# Mutating a minibinder against a phosphopantetheine-binding protein

The target is a phosphopantetheine-binding protein from Streptosporangiaceae.

Target sequence: MENVRQQALSRIFADVLGVARVGADDNFFDLGGNSIMAMTIVNRVRDELDGKVTARLFYRWPTIAGLDQNVDFGAAPGDLTARYAE

Starting binder: PDEVVEAIDALSPRDRRWVGREFKVFLDDLGEDVEAFVERYGEYLSEAVRRLMRRLVRLSEEYDGSPEPSDEALDAFQALYELLMEAVRRAQ

Predicted complex (target, then binder):
Amino acid sequence: MENVRQQALSRIFADVLGVARVGADDNFFDLGGNSIMAMTIVNRVRDELDGKVTARLFYRWPTIAGLDQNVDFGAAPGDLTARYAE
Amino acid sequence: PDEVVEAIDALSPRDRRWVGREFKVFLDDLGEDVEAFVERYGEYLSEAVRRLMRRLVRLSEEYDGSPEPSDEALDAFQALYELLMEAVRRAQ
Repeated sequence: MENVRQQALSRIFADVLGVARVGADDNFFDLGGNSIMAMTIVNRVRDELDGKVTARLFYRWPTIAGLDQNVDFGAAPGDLTARYAE
Repeated sequence: PDEVVEAIDALSPRDRRWVGREFKVFLDDLGEDVEAFVERYGEYLSEAVRRLMRRLVRLSEEYDGSPEPSDEALDAFQALYELLMEAVRRAQ
């Protein structure tokens, strides 16, 4: 888990999948994710992280590292620390 | 409103069956069958969408485990999901 954005994504993935942690290179669908869980993640990333993610992008890049590298999150990940330092 | 219906109707038969399967998963996650969903949330949905939901359940029974959905199927399912969740939100 390399940065604050990846930490936030990891929390979102873990919460939706019902697991303790998700590594940056773990494929969401290999961990048992389905399309409804994928939509939940898409909506949470849009709402909580301002990520410009769609179902197309999520299916193309179904890992935390992939999303971090390929989705437009706007400006700075620093604003996420307080929301996800739980 | 009916743009979601048009988008799904424009999909290939294989992609429509995939959407049907995913709609069934949506209902199962809510603990609803389609008629319960329509009764609870249908007033926030057009008649065309309500008919579509019934067709999607029938299509889910024909799903054969096809390969990954096309990009068009993903877009259409995302639009449907958002429409249905808005209806759920409005009912609260």

All structures and binding outcomes here are a model's predictions, not measurements.

## 1. How does the starting binder respond to W18P, L74Y and Q78Y together?

The variant ranks far worse, and the model cannot place it reliably on the target. Originally, binder W18 grazes target S35 and Y59, and binder L74 rests against target Y59. Binder Q78 lies against target M39 and A55, hydrogen-bonding to the latter's backbone. Proline could distort the binder's second helix, and the tyrosines could crowd the interface, but no single mutation can be blamed.

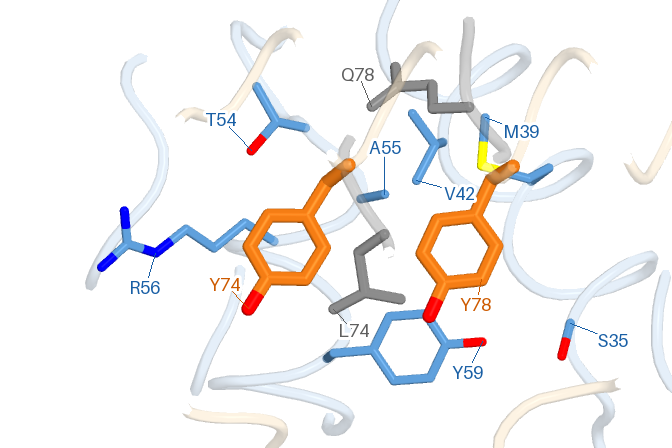
Binder mutations Q78Y and L74Y near target M39, A55, R56 and Y59, with old side chains gray, new ones orange and target residues blue. Only one of the repeated predictions is pictured each time, with dashes for its possible hydrogen bonds; the discussion ignores those that don't recur across predictions.

## 2. What does E22V do to the starting binder?

It ranks far worse. E22, in the binder's second helix, sits against target S35 and forms a hydrogen bond with it. With valine there, no dependable binding arrangement emerges. Valine's short, nonpolar side chain cannot form that bond, which suggests that this serine needs a polar partner long enough to reach it.

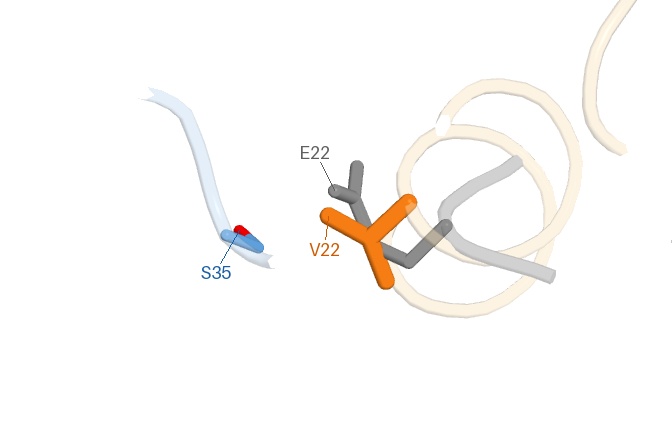
Binder mutation E22V beside target S35.

## 3. What happens when Q78G removes a side chain?

This variant also ranks far worse than the start, and its position on the target is uncertain. Glycine has nothing to lay against target M39 and A55, and no side-chain amide to bond with the A55 backbone. Its flexibility may also loosen the binder's fifth helix, which supplies most of the interface.

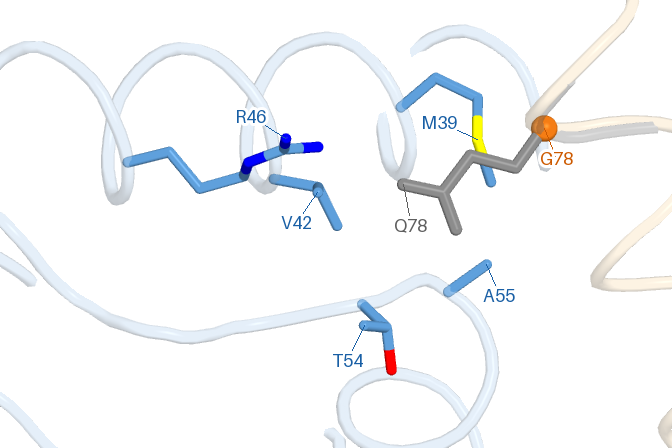
Binder mutation Q78G, superimposed on the earlier design's pose, near target M39, R46, T54 and A55.

## 4. How does Q78E compare with the start?

Q78E ranks better, and this variant becomes the working design. Binder E78 preserves the contacts with target M39 and A55, including the backbone hydrogen bond, while adding contact with target T54 and a salt bridge to target R46. Nearby, binder E82 gains a hydrogen bond to target N43.

Glutamate has nearly the shape of glutamine but carries a negative charge. The likely benefit is that it fills the same space while pairing with the positive arginine.

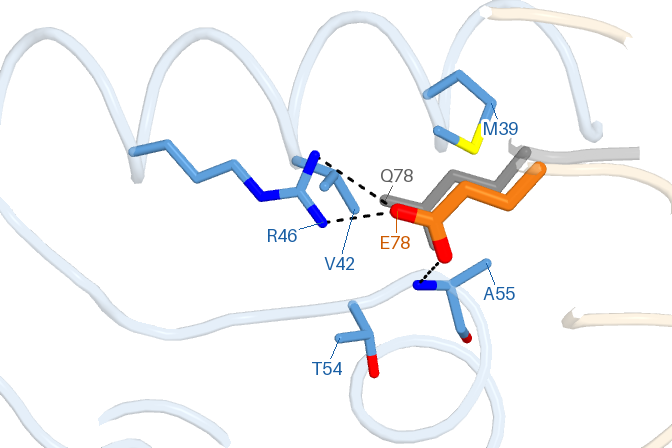
Binder mutation Q78E among target M39, V42, R46, T54 and A55.

## 5. Where do W18Q, V25L and E78I take the working design?

Together they rank far worse, leaving no trustworthy model of the complex. Beforehand, binder W18 only brushes target Y59, and binder V25 leans on target I36. Isoleucine at binder position 78 can reproduce neither the salt bridge to target R46 nor the hydrogen bond to target A55. That loss is a plausible cause, although the other mutations may contribute.

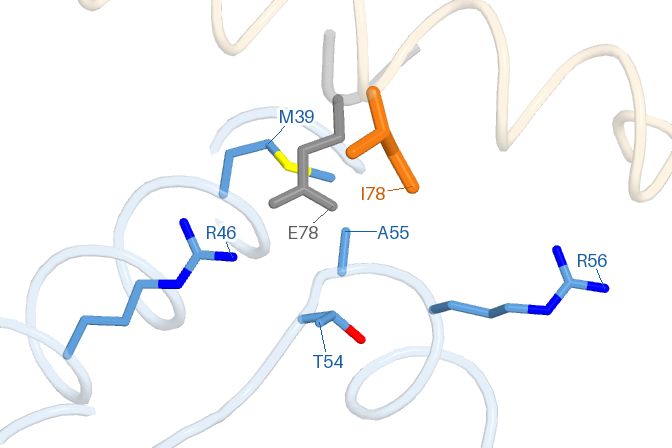
Binder mutation E78I with target M39, R46, T54, A55 and R56.

## 6. What is the combined effect of V25R, D71E and E82D?

The combination ranks far worse than the working design. Binder V25 sits firmly against target I36, whereas arginine only skims target S35 and I36. Binder E71 still touches target R56 but lacks the salt bridge that D71 makes. Binder D82 loses the hydrogen bond to target N43 and scarcely reaches target M39. Elsewhere, binder F77 loses contact with target S35.

The mutations' shares cannot be separated, but the acidic swaps suggest that preserving charge is not enough when side-chain length changes.

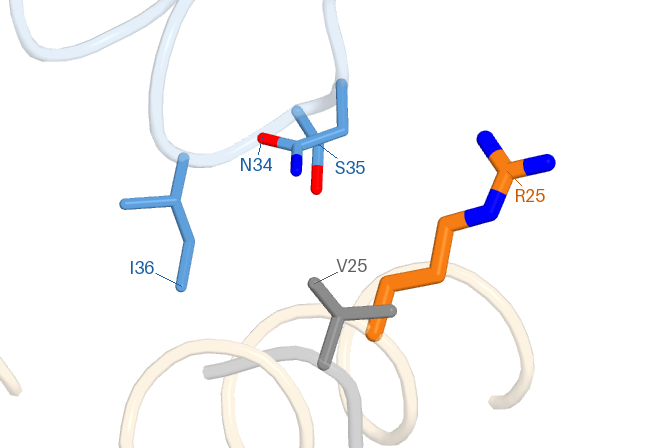
Binder mutation V25R near target N34, S35 and I36.

## 7. How does E82I fare on its own?

It ranks far worse. E82, in the binder's fifth helix, hydrogen-bonds to target N43, while isoleucine makes only glancing contact with target N43 and R46. Binder F77 also trades its contact with target S35 for one with target M39. A branched hydrocarbon probably suits this polar patch poorly, since it offers the asparagine and arginine neither a hydrogen bond nor an opposite charge.

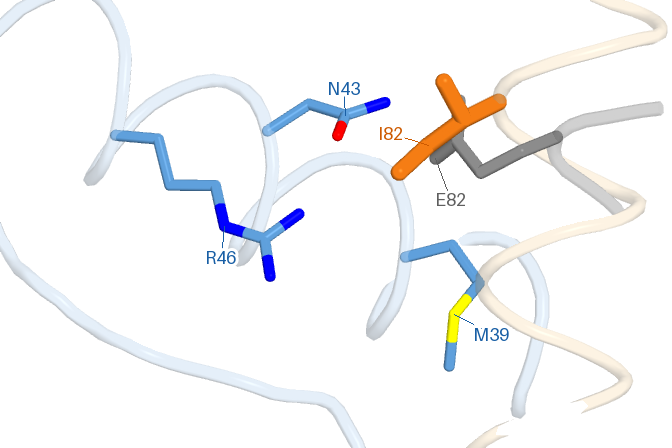
Binder mutation E82I beside target M39, N43 and R46.

## 8. What follows from combining V38E, E78Q and Y81A?

The result ranks far worse, with no convincing placement on the target. V38, in the binder's third helix, has no lasting target contact, so a charge there might act through the binder's fold. E78Q removes the charge that pairs with target R46, and Y81A removes a ring that covers target I36 and M39. The starting binder docks with Q78, so that reversal alone seems unlikely to explain everything.

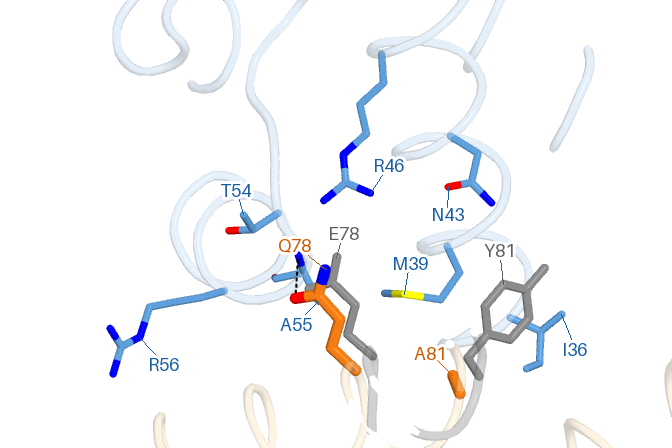
Binder mutations E78Q and Y81A near target I36, M39, R46 and A55.

## 9. How does L74P affect the ranking?

With L74P, the design ranks far worse and has no well-defined bound position. Binder L74 normally nestles against target R56 and Y59. Proline offers less reach and lacks the backbone NH that helical hydrogen bonding requires. It may therefore both remove the local contact and bend the fifth helix, displacing neighbouring interface residues.

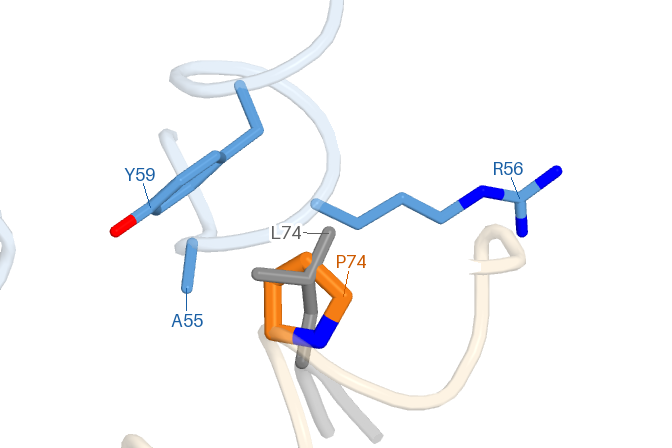
Binder mutation L74P next to target A55, R56 and Y59.

## 10. What happens when E22Q replaces an acid with an amide?

The variant ranks better, so E22Q joins Q78E in the working design. Like the glutamate before it, binder Q22 touches target S35 and hydrogen-bonds to it. The gains appear elsewhere: binder W18 settles against target Y59, and binder F77 against target M39.

Taken with E22V, this suggests that position 22 needs reach and hydrogen bonding but no negative charge. The unchanged local contacts do not explain why the other residues fit more closely.

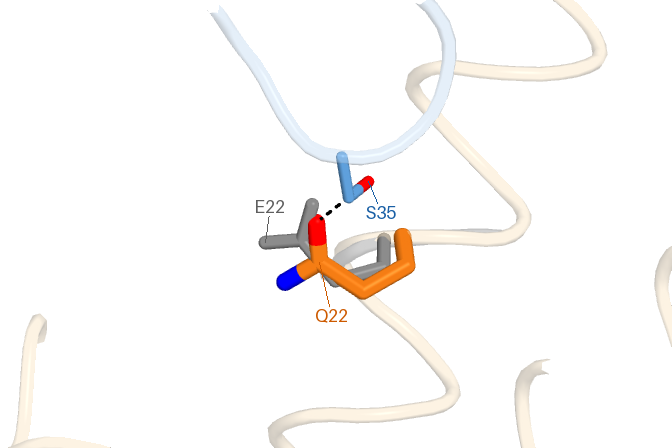
Binder mutation E22Q alongside target S35.

## 11. What does the charge reversal E82K do?

E82K ranks far worse than the updated working design. In that design, binder E82 has both a hydrogen bond to target N43 and a salt bridge to target R46. Lysine keeps no consistent contact with the target, and the arginine probably repels its positive charge. Together with E82I, this points to a preference for an acidic side chain here.

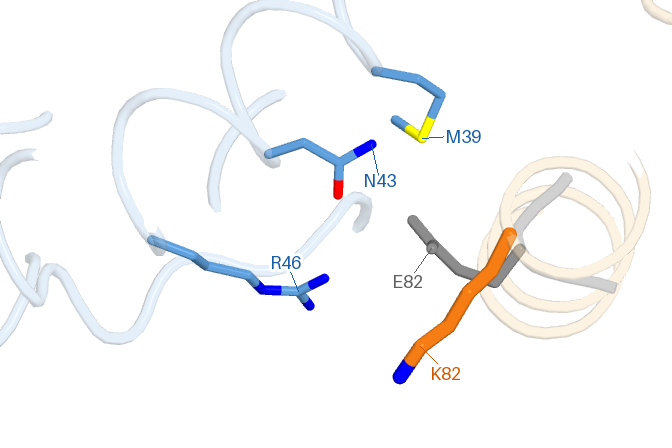
Binder mutation E82K near target M39, N43 and R46.

## 12. How does W18L compare with the working design?

It ranks far worse, and the predicted docking becomes unreliable. Binder W18, only a marginal contact at the start, lies against target Y59 in the working design. Leucine is also hydrophobic, but it is smaller and has no flat ring. The tyrosine appears to favor tryptophan's broad aromatic surface, though an effect on the binder's own fold is also possible.

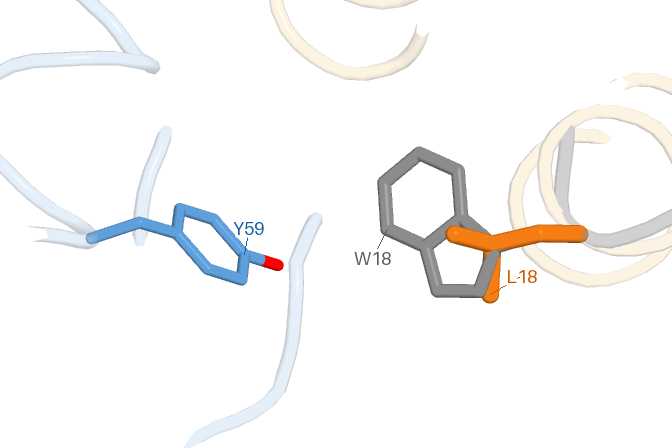
Binder mutation W18L, overlaid on the earlier design's pose, beside target Y59.

## 13. Where does E78V rank?

This variant ranks far worse, and the model finds no credible way to seat it. Binder E78 extends along target M39, T54 and A55, bonding to the A55 backbone and pairing with target R46. Valine is shorter, cannot make either polar interaction, and is less favorable in a helix. The result strengthens the suspicion that the similar E78I contributes to the outcome of variant 5.

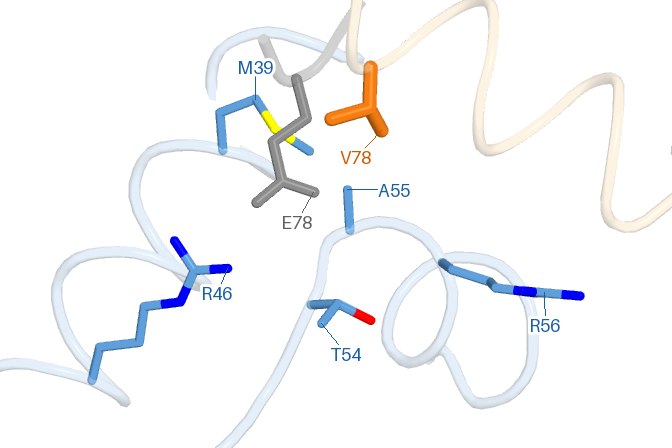
Binder mutation E78V among target M39, R46, T54 and A55.

## 14. What comes of making D71E, E78Q and Q92A at once?

These mutations together rank far worse, and the geometry of the complex is left in doubt. D71E lengthens the side chain that forms a salt bridge with target R56, while E78Q neutralizes a partner of target R46. Binder Q92, at the end of the chain, has no persistent target contact. Disturbed pairing with the arginines is a reasonable explanation, but this variant isolates none of the mutations.

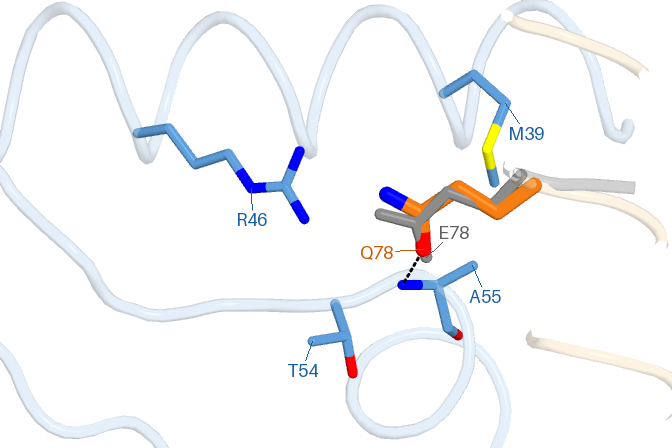
Binder mutation E78Q with target M39, R46, T54 and A55.

## 15. How do P1S, V25L and D29S fare as a group?

The group ranks better, and all three mutations enter the working design. Binder position 1 makes no sustained target contact as either proline or serine. In the second helix, binder V25 rests on target I36, whereas L25 only brushes target N34, S35 and I36. Binder position 29 grazes target I36 both before and after.

These contacts do not explain the gain, and no one mutation can take the credit. V25L, also present in variant 5, is at least tolerated in this setting.

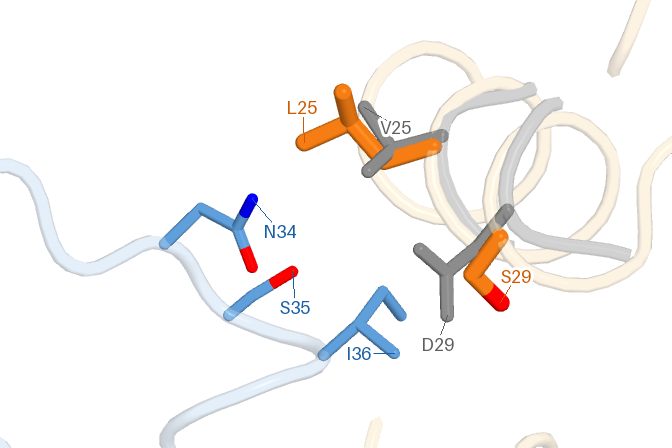
Binder mutations V25L and D29S near target N34, S35 and I36.

## 16. What is the effect of D75Q?

D75Q ranks worse, though the drop is not a drastic one. D75, in the binder's fifth helix, forms a salt bridge with target R56, which the neutral glutamine touches only lightly. Losing the charge pair probably accounts for the decline. Binder D71 also pairs with that arginine in the working design, which may cushion the loss.

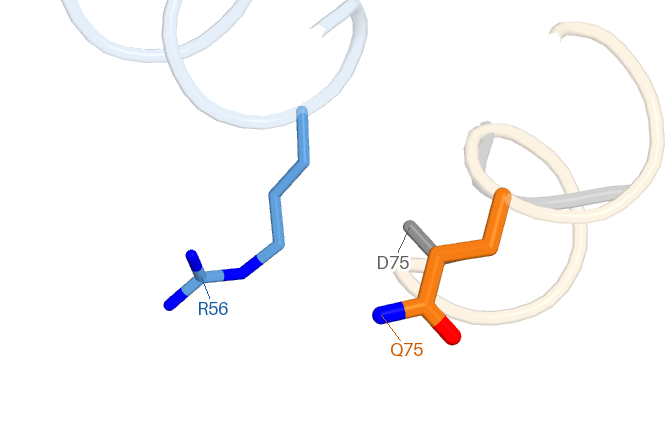
Binder mutation D75Q beside target R56.

## 17. How does the design respond to E78M?

It ranks far worse. Binder M78 fits against target M39, V42 and A55, but loses the target's T54 contact, R46 salt bridge and A55 backbone hydrogen bond.

Other contacts shift too. Binder L25 and D75 settle against target I36 and R56 respectively, and binder Y81 gains a hydrogen bond to target T40. Meanwhile, binder W18, L74 and F77 lose their respective contacts with target Y59, R56 and S35. Hydrophobic contact at position 78 apparently cannot replace glutamate's polar interactions.

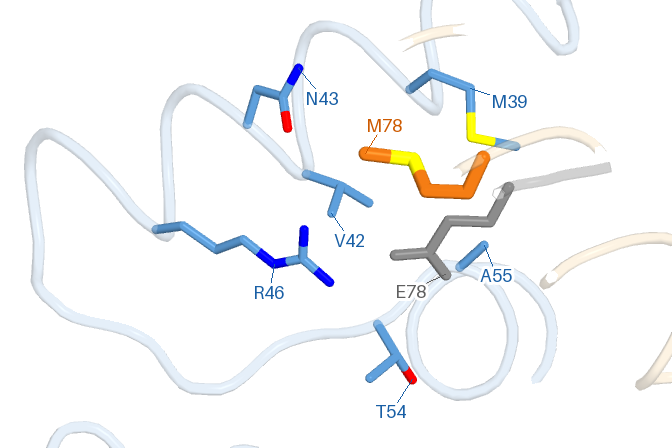
Binder mutation E78M among target M39, V42, R46, T54 and A55.

## The resulting design and what the target favors

The best design is variant 15, which carries P1S, E22Q, V25L, D29S and Q78E. It ranks far better than the start, and its interface is predicted with confidence.

Final binder: SDEVVEAIDALSPRDRRWVGRQFKLFLDSLGEDVEAFVERYGEYLSEAVRRLMRRLVRLSEEYDGSPEPSDEALDAFEALYELLMEAVRRAQ

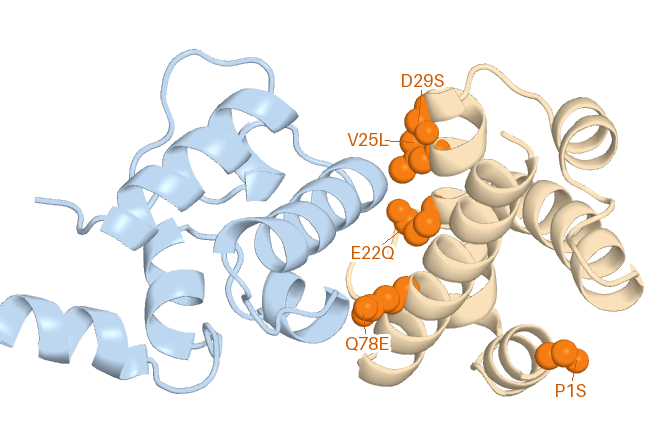
The whole final complex, with the target pale blue, the binder pale orange and side chains that differ from the start as orange spheres.

The predictions favor a binder whose fifth helix presents acidic side chains to the target's arginines. Binder E78 is the clearest case: it lies along target M39, T54 and A55, bonds to the A55 backbone and pairs with target R46. Binder E82 engages target N43 and R46, while binder D71 and D75 pair with target R56.

Large hydrophobic side chains complete the modelled interface. Binder W18 and L74 meet target Y59, and binder F26, F77 and Y81 gather around target I36, with the last two also covering target M39. The case for those three rings rests on their contacts, since none is mutated alone. At binder position 22, the predictions favor a hydrogen-bonding partner for target S35, with glutamine ahead of glutamate.

The predictions argue against proline in the interface helices, leucine in place of binder W18, nonpolar residues at binder positions 22, 78 and 82, and removing or reversing the charges that face the target's arginines. Even swaps between aspartate and glutamate deserve caution, because a matching charge still has to sit where it can meet its partner.